Designing a helical minibinder against FliS

The site on the flagellar secretion chaperone FliS (Terrabacteria group) is a mostly helical surface where hydrophobic side chains lie among polar and charged ones. A binder has to cover the former without depriving the latter of hydrogen-bonding partners. Every structure and outcome here was computed, and none was measured.

Target sequence: MAGGRTGGDDVTPTGYRAYQKVQVETASPYKWIPMLFREACISTEMAIEAIGRKDYPLANERLIKAQEILMELMGALDLRVEIAQNLHQLYAYIHGLLVEGNVKKDTAVLGQALGMLKELYETWSAAERSVQAGAATAGGGVSVAR

Starting binder, 76 residues with two helices: MRFLSSSERRRRRRKLEELADALSEAAARFEAFYRYKKKGGSGNPEVDRKLKKALKEFFKYLKAFIELFMKVVFDD

This is the structural model for those sequences.
Amino acid sequence: MAGGRTGGDDVTPTGYRAYQKVQVETASPYKWIPMLFREACISTEMAIEAIGRKDYPLANERLIKAQEILMELMGALDLRVEIAQNLHQLYAYIHGLLVEGNVKKDTAVLGQALGMLKELYETWSAAERSVQAGAATAGGGVSVAR
Amino acid sequence: MRFLSSSERRRRRRKLEELADALSEAAARFEAFYRYKKKGGSGNPEVDRKLKKALKEFFKYLKAFIELFMKVVFDD
Repeated sequence: MAGGRTGGDDVTPTGYRAYQKVQVETASPYKWIPMLFREACISTEMAIEAIGRKDYPLANERLIKAQEILMELMGALDLRVEIAQNLHQLYAYIHGLLVEGNVKKDTAVLGQALGMLKELYETWSAAERSVQAGAATAGGGVSVAR
Repeated sequence: MRFLSSSERRRRRRKLEELADALSEAAARFEAFYRYKKKGGSGNPEVDRKLKKALKEFFKYLKAFIELFMKVVFDD
């Protein structure tokens, strides 16, 4: 049965299908997903710096914001889609690192979380650039024409 | 339209399925080791190494999947 399967109704972007629930009611996921990961990276970086100067109230505030961002991303996933389940597991792992790092004020644990957040930011940013490049070559609105 | 052959489109879709399977396998491995580490709480170097390896593989396959996925969507 190798390669005999047709692509019919499964041509839809699986990664972006994972966020379809949000896409129906708001702006395109290509835009807000990278923005959220960028904000999570910034908040985690600020917390690491705050811990370094013993500003624990600020570190706590920033890490709670990063945790809330991860909860929003997890809540937006449509778990009927297999890749969304994998993403949910990854986001939950990062969320746990942010909680542990905040409780322990452990910048090594937070550094692990930050590294993973940066990888996700780069991945989704590359996806956004691909969509925008496709729209630009068609003279605008191409991504909507789907 | 595009000149991507029917066989090339099927090849890309098969590759997407392979990457999705690899993602699921890497995710299952990191979940298993994470669960074990959380229960044990120890700094077992071998468990930590396997966890890091599973995460690296997960991100590798995630990047490849999304890149190919975007080609399938926007080369149509």

The starting design had no reliable predicted pose. Each mutant was made from the best design so far and compared with it, and all replacements are in the binder.

1. S24A+V73W was predicted to be damaging, so the starting design stayed. The mutant removed a hydroxyl from helix 1 and added a large ring to helix 2. Neither design docked convincingly, leaving no contacts to explain the difference.

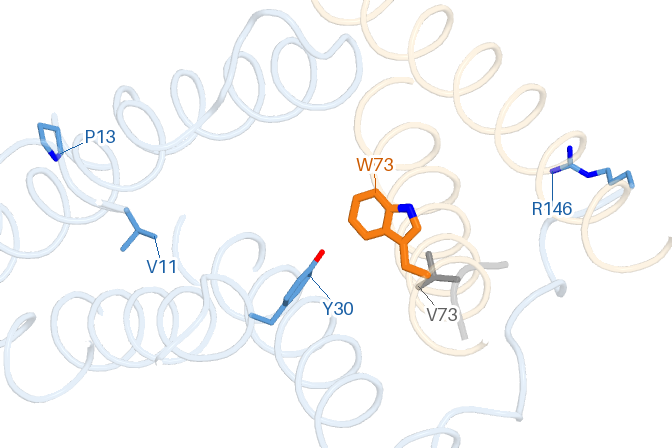
V73W near target V11, P13, Y30 and R146, with the old side chain gray, the new one orange and target residues blue. Throughout, dashed lines are the polar contacts of just the one model drawn; the description keeps to bonds found in a majority of the models.

2. With E67I, predicted affinity rose, and the replacement was kept. The binder now had a credible pose, although I67 in helix 2 made no consistent target contact. Removing a charge or adding hydrophobic surface may have helped indirectly.

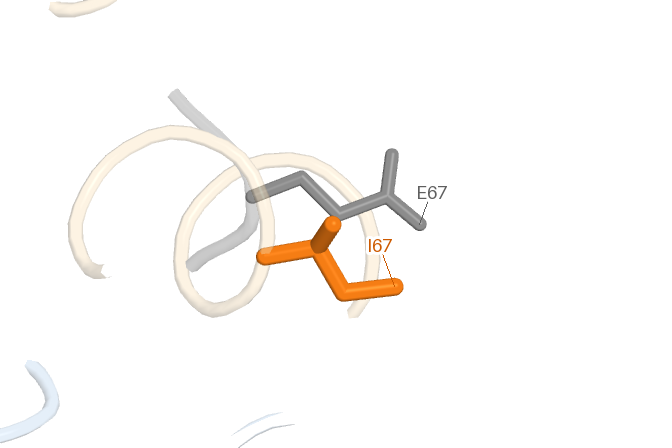
E67I, with no target residue close enough to draw.

3. A27G+K37R+F59W+F74Y was inferior by the score and was dropped. The pose became uncertain. Previously, the backbone of binder A27 had hydrogen-bonded to target Q89, F59 had packed against target L90, M116, E119 and L120, and F74 had met target V131, while K37 had no stable partner. Tryptophan may have been too large at 59, or glycine may have loosened helix 1, but neither was tested alone.

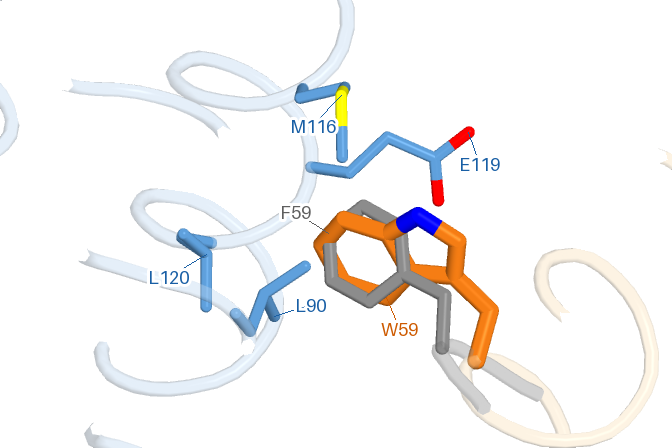
F59W with target L90, M116, E119 and L120.

4. Y34R+F74Y was predicted to strengthen binding and became the best design so far. Binder R34 lay against target Y93 as the tyrosine had, an arrangement that suits arginine's flat, charged end. Binder Y74 kept target V131 and added target Y30. That extra aromatic contact was a plausible benefit, though the credit belonged to the pair.

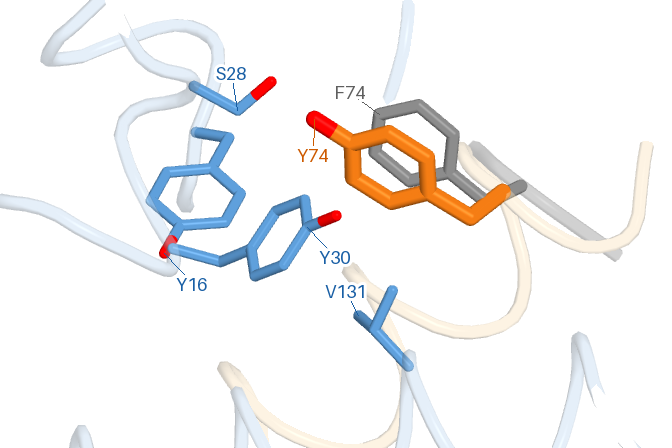
F74Y with target Y16, S28, Y30 and V131, the old binder superimposed on the new pose.

5. A27G+D75L was predicted to be tolerated, with essentially no change, and was not adopted. Binder A27 had rested on target N86, whereas glycine only grazed N86 and Q89. Near the end of helix 2, D75 had merely brushed target G134, while leucine covered G134 and A135. Binder M70 also gained target W124. A loss on one helix may have cancelled gains on the other.

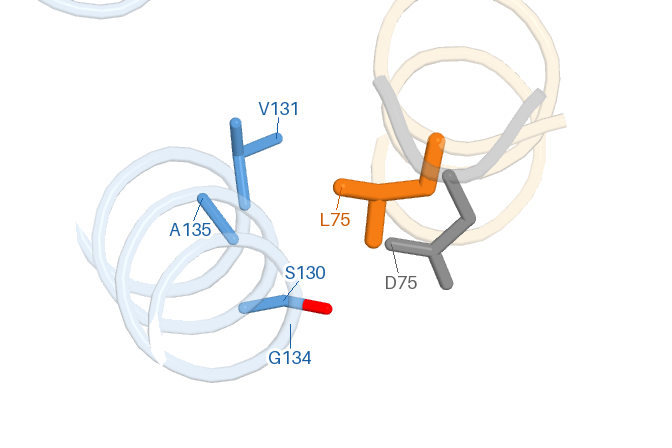
D75L with target S130, V131, G134 and A135.

6. S24N+F30W was expected to be a stronger binder, and both replacements in helix 1 were carried forward. Binder S24 had hydrogen-bonded to target N86, and the longer asparagine reached both E82 and N86. Binder F30 had touched only target Y93, whereas the larger tryptophan spread across Q89, L90, Y93 and M116. Either gain could have outweighed two losses in the shifted pose: binder A27 no longer packed against target N86, nor M70 against target Y30.

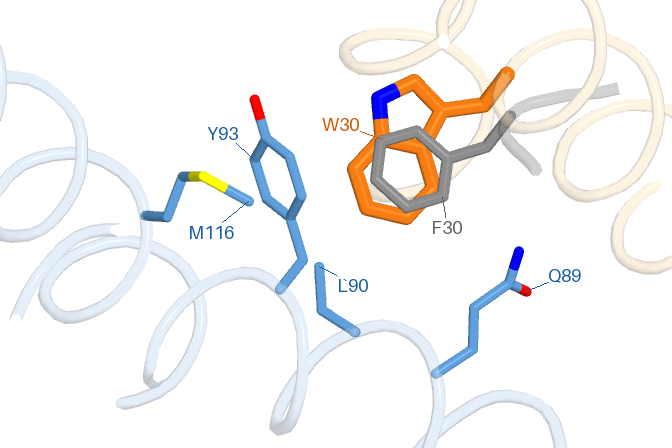
F30W with target Q89, L90, Y93 and M116.

7. Predicted affinity fell with A28R, which was set aside. Neither side chain at this helix 1 position had a lasting target contact, and binder M70 even regained target Y30. The contacts did not explain the decline.

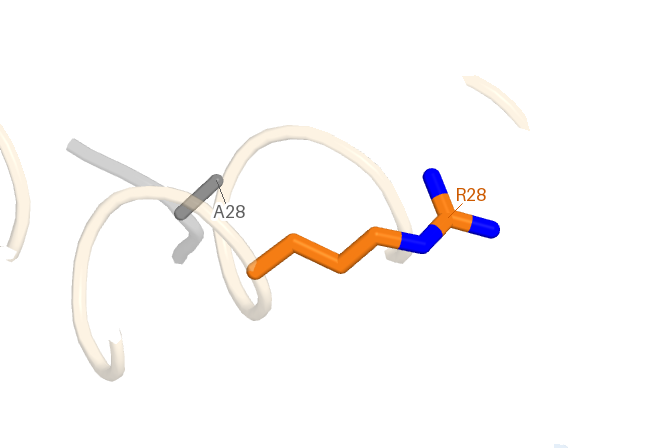
A28R, with no target residue within drawing range.

8. R2T+E31Y+I67L+Y74F was predicted to be very damaging and was discarded. Binder F74 held target V131 but lost target Y30, and as the pose moved, binder W30 left target M116. T2 gave up a marginal contact with target A138, while L67 met target A126 and A127 as I67 by then did. Fuller contact between binder Y31 and target Q89, and a new salt bridge from binder K63 to target E119, did not rescue the mutant.

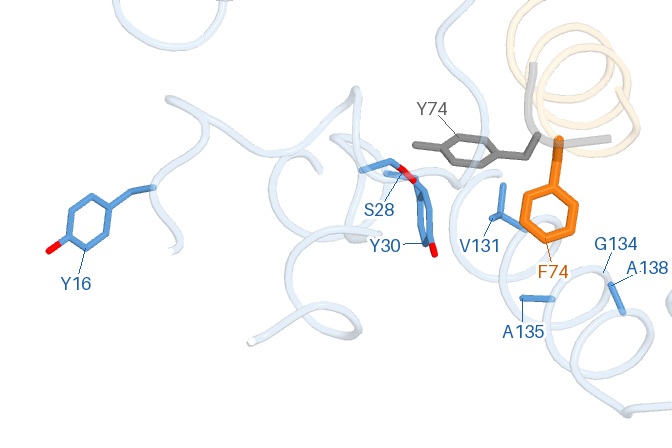
Y74F with target Y16, S28, Y30, V131, G134, A135 and A138.

9. A28R+V73I was expected to be a weaker binder and was not kept. Binder R28 again found no partner. V73 had had none either, and isoleucine only skimmed target P13 and T14. The pose changed and binder M70 picked up target V131. Since A28R had scored lower alone, V73I need not have been responsible.

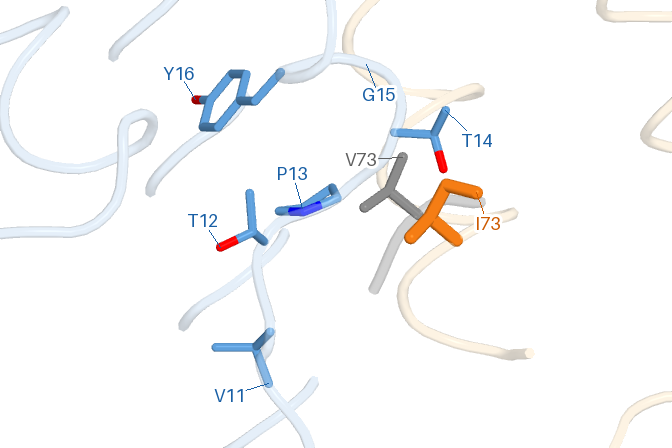
V73I beside the target stretch from V11 to Y16.

10. For A27M+L62Y+F65M+F69I, predicted affinity fell sharply, and the mutant was rejected. No dependable pose remained. Binder L62 had sat on target L87 and F65 on target I83, both nonpolar pairings. A27 had lightly touched target N86 and Q89, and F69 had no regular contact. Larger side chains at 27 and 62 may have pushed the surfaces apart, or losing the ring at 65 may have left a gap.

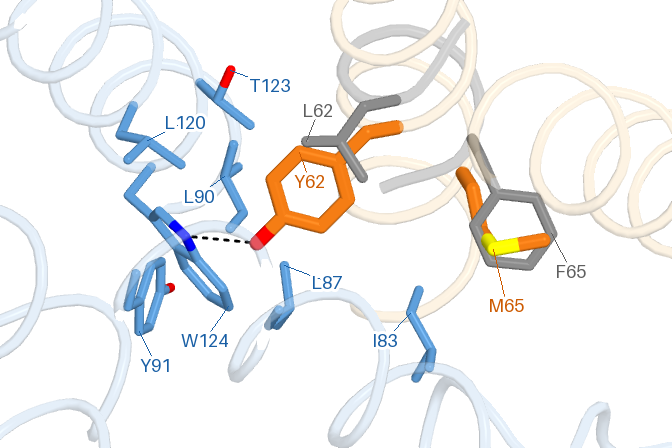
L62Y and F65M with target residues including I83, L87, L90 and W124.

11. I66F+V73K+Y74L+D76E was far inferior by the score, so nothing was carried forward. Binder I66 had packed against target T123 and W124, while phenylalanine traded T123 for I83 and L87. Binder L74 retained target V131 but not target Y30, and binder W30 lost target M116. Positions 73 and 76 had no steady partners before or after. Reaching more hydrophobic residues from position 66 was evidently not enough.

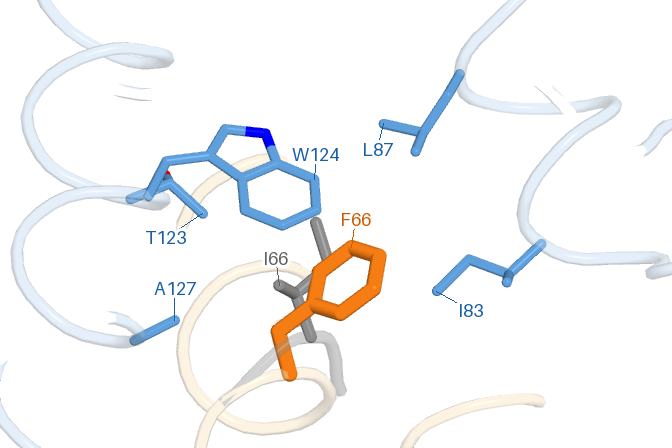
I66F with target I83, L87, T123, W124 and A127.

12. W30F+F59R+Y61K+K63R was predicted to weaken binding greatly and was dropped. Binder F30 shrank back to target Y93 alone. R59 formed a salt bridge with target E119 but lost L120 and put a charge beside L90 and M116, probably a poor trade. Position 61 stayed off the interface, and R63 met target T123 as lysine had. Binder I67 lost target A127, while binder L55, F58 and L62 gained target Y93, Q89 and L90 respectively, without making up the deficit.

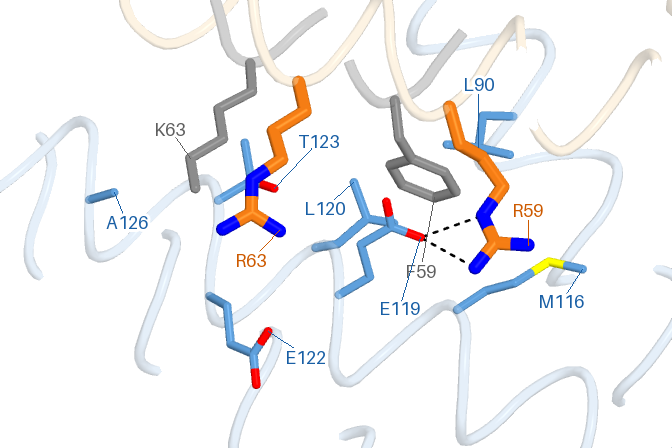
F59R and K63R with target residues including L90, M116, E119, L120 and T123.

13. L23F+R34M+L62E+Y74N was expected to bind more weakly and was not adopted. Binder F23 extended from target I83 to N86 and L87, and M34 kept target Y93. However, E62 placed a carboxylate against target L87, likely at a desolvation cost, and N74 kept target V131 but lost target Y30. In the altered pose, binder W30 left target M116, while binder A27 and M70 recovered target N86 and Y30.

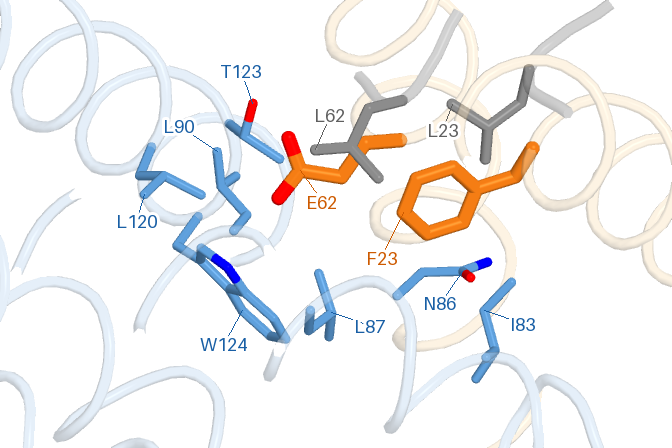
L62E and L23F with target residues including I83, N86, L87 and L90.

14. L55V+F58S+K63W+F65Q was predicted to be severely damaging and was discarded. The binder no longer settled into a clear pose. All four positions in helix 2 had made contacts: L55 with target M116, F58 with N86 and L90, K63 with T123, and F65 with I83. Exchanging two rings for polar groups was a likely cause, though the shorter valine or bulky tryptophan could have contributed.

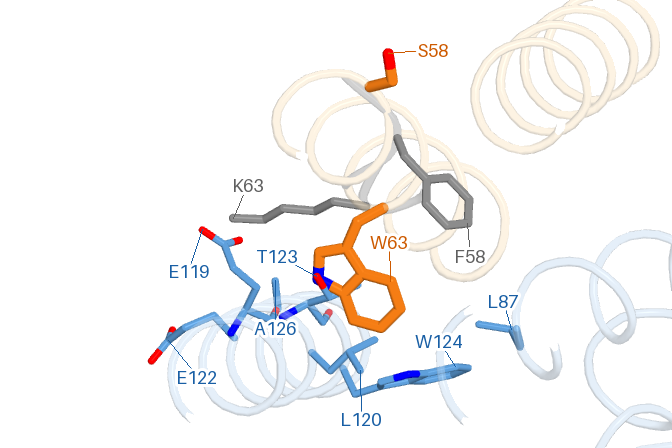
K63W and F58S with target residues including L87, E119 and T123, the mutant superimposed on the earlier pose.

15. A28R+E31I+K71E+D75L was superior by the score and became the best design so far. Binder I31 packed against target Q89, which glutamate had only grazed. E71 kept lysine's contact with target S130 and added a hydrogen bond to it. L75 covered target G134 and A135, small residues that let a nonpolar side chain come close, where aspartate had lacked a stable contact. The pose shifted, with binder A27 regaining target N86 and binder W30 losing target M116, so that loss alone was unlikely to explain the earlier declines. R28 still had no partner and may simply have been a passenger.

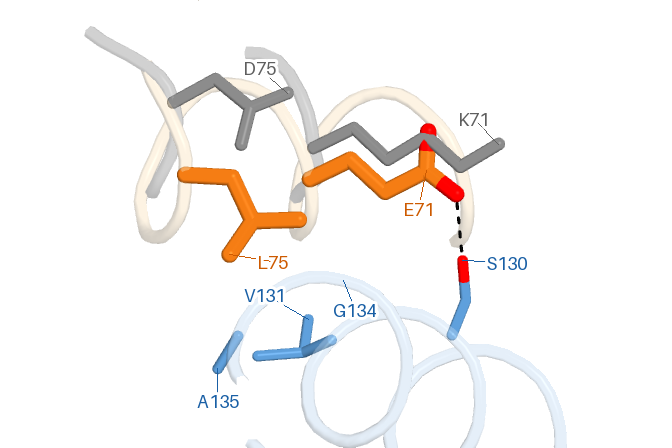
D75L and K71E with target S130, V131, G134 and A135.

16. Predicted affinity fell steeply with W30N+Y74I, and the mutant was rejected. The pose became unreliable. Binder W30 had covered target L90 and Y93, and binder Y74 had covered target Y30 and V131. Smaller side chains probably could not replace these two widely separated rings, although their individual importance was not resolved.

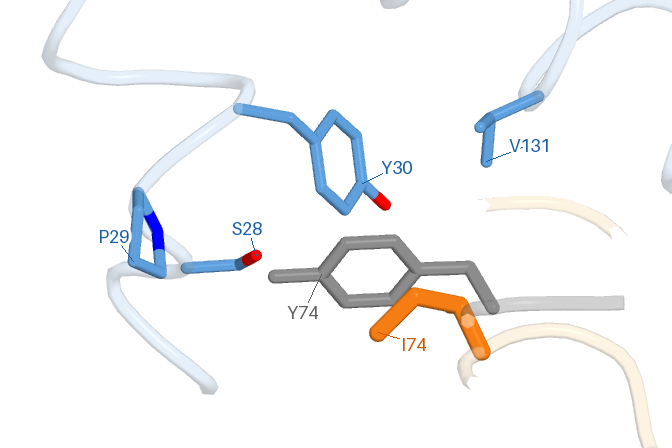
Y74I with target S28, P29, Y30 and V131.

17. F58Y+E71S was predicted to weaken binding and was not kept. Binder Y58 stayed on target L90 and exchanged packing against N86 for a hydrogen bond to its backbone. The shorter S71 lost both the hydrogen bond and the packing with target S130, and only brushed V131. Binder A27 and I31 also lost their packing against target N86 and Q89. The new hydrogen bond apparently did not repay these losses.

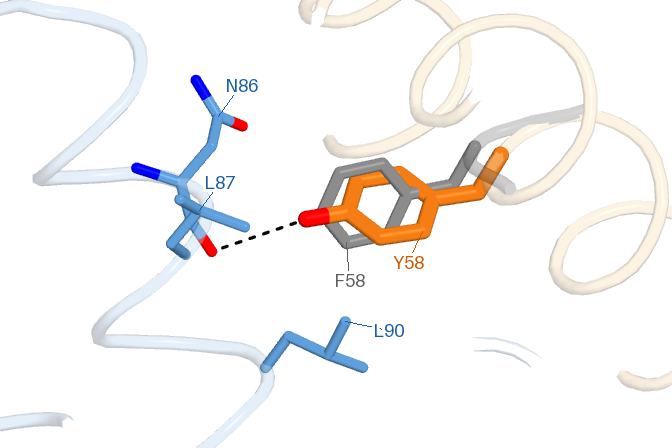
F58Y with target N86, L87 and L90.

18. N24Q+F59H+K63H+F65Y was expected to be a much weaker binder and was dropped. No trustworthy pose survived. Binder N24 had hydrogen-bonded to target E82 and N86, F59 had covered L90, M116, E119 and L120, K63 had met T123, and F65 had met I83. More polar rings at 59 and 65 may have suited their nonpolar partners poorly, and glutamine may have been too long at 24.

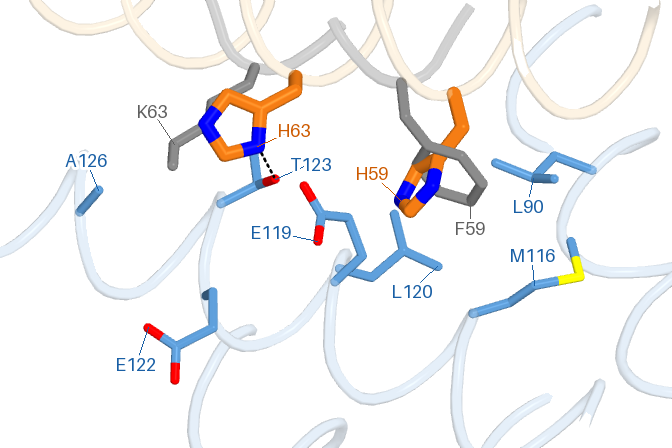
F59H and K63H with target residues including L90, M116, E119, L120 and T123.

Mutant 15 was the best overall, far superior to the start by the score and with a confidently predicted interface. It carried S24N+A28R+F30W+E31I+Y34R+E67I+K71E+F74Y+D75L.

Final sequence: MRFLSSSERRRRRRKLEELADALNEAARRWIAFRRYKKKGGSGNPEVDRKLKKALKEFFKYLKAFIILFMEVVYLD

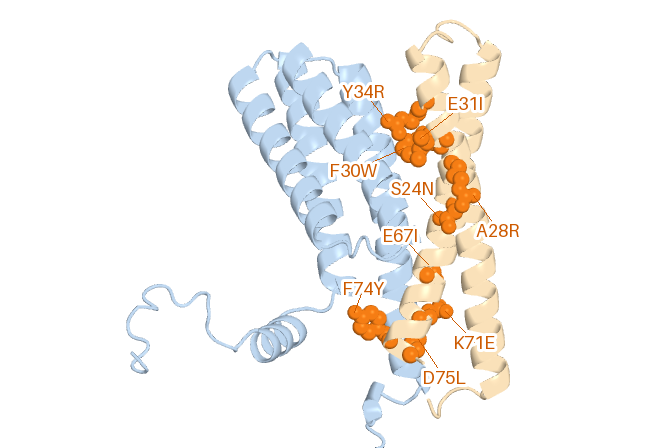
The final complex, with the target pale blue, the binder pale orange and side chains that differ from the start as orange spheres.

For this target, the predictions favor a hydrophobic core supplied mainly by helix 2. That means phenylalanine at binder positions 58, 59 and 65, facing target L90, M116, L120 and I83, with aliphatic side chains at 55, 62, 66, 67 and 70 covering target M116, L87, T123, W124, A126 and A127. Further along, they favor tyrosine at 74 against target Y30 and V131, and leucine at 75 over G134 and A135.

On helix 1, the favored set is leucine at 23 against target I83, a small alanine at 27 against N86, tryptophan at 30 across L90 and Y93, isoleucine at 31 on Q89, and arginine at 34 on Y93. Polar partners fit at the edges: asparagine at 24 for target E82 and N86, and glutamate at 71 for S130.

The predictions argue against charged or polar side chains in the core, even when they add a salt bridge or hydrogen bond, and against extra bulk there or smaller residues at 30 and 74. Most replacements were tested in groups, so these preferences are inferences about individual positions.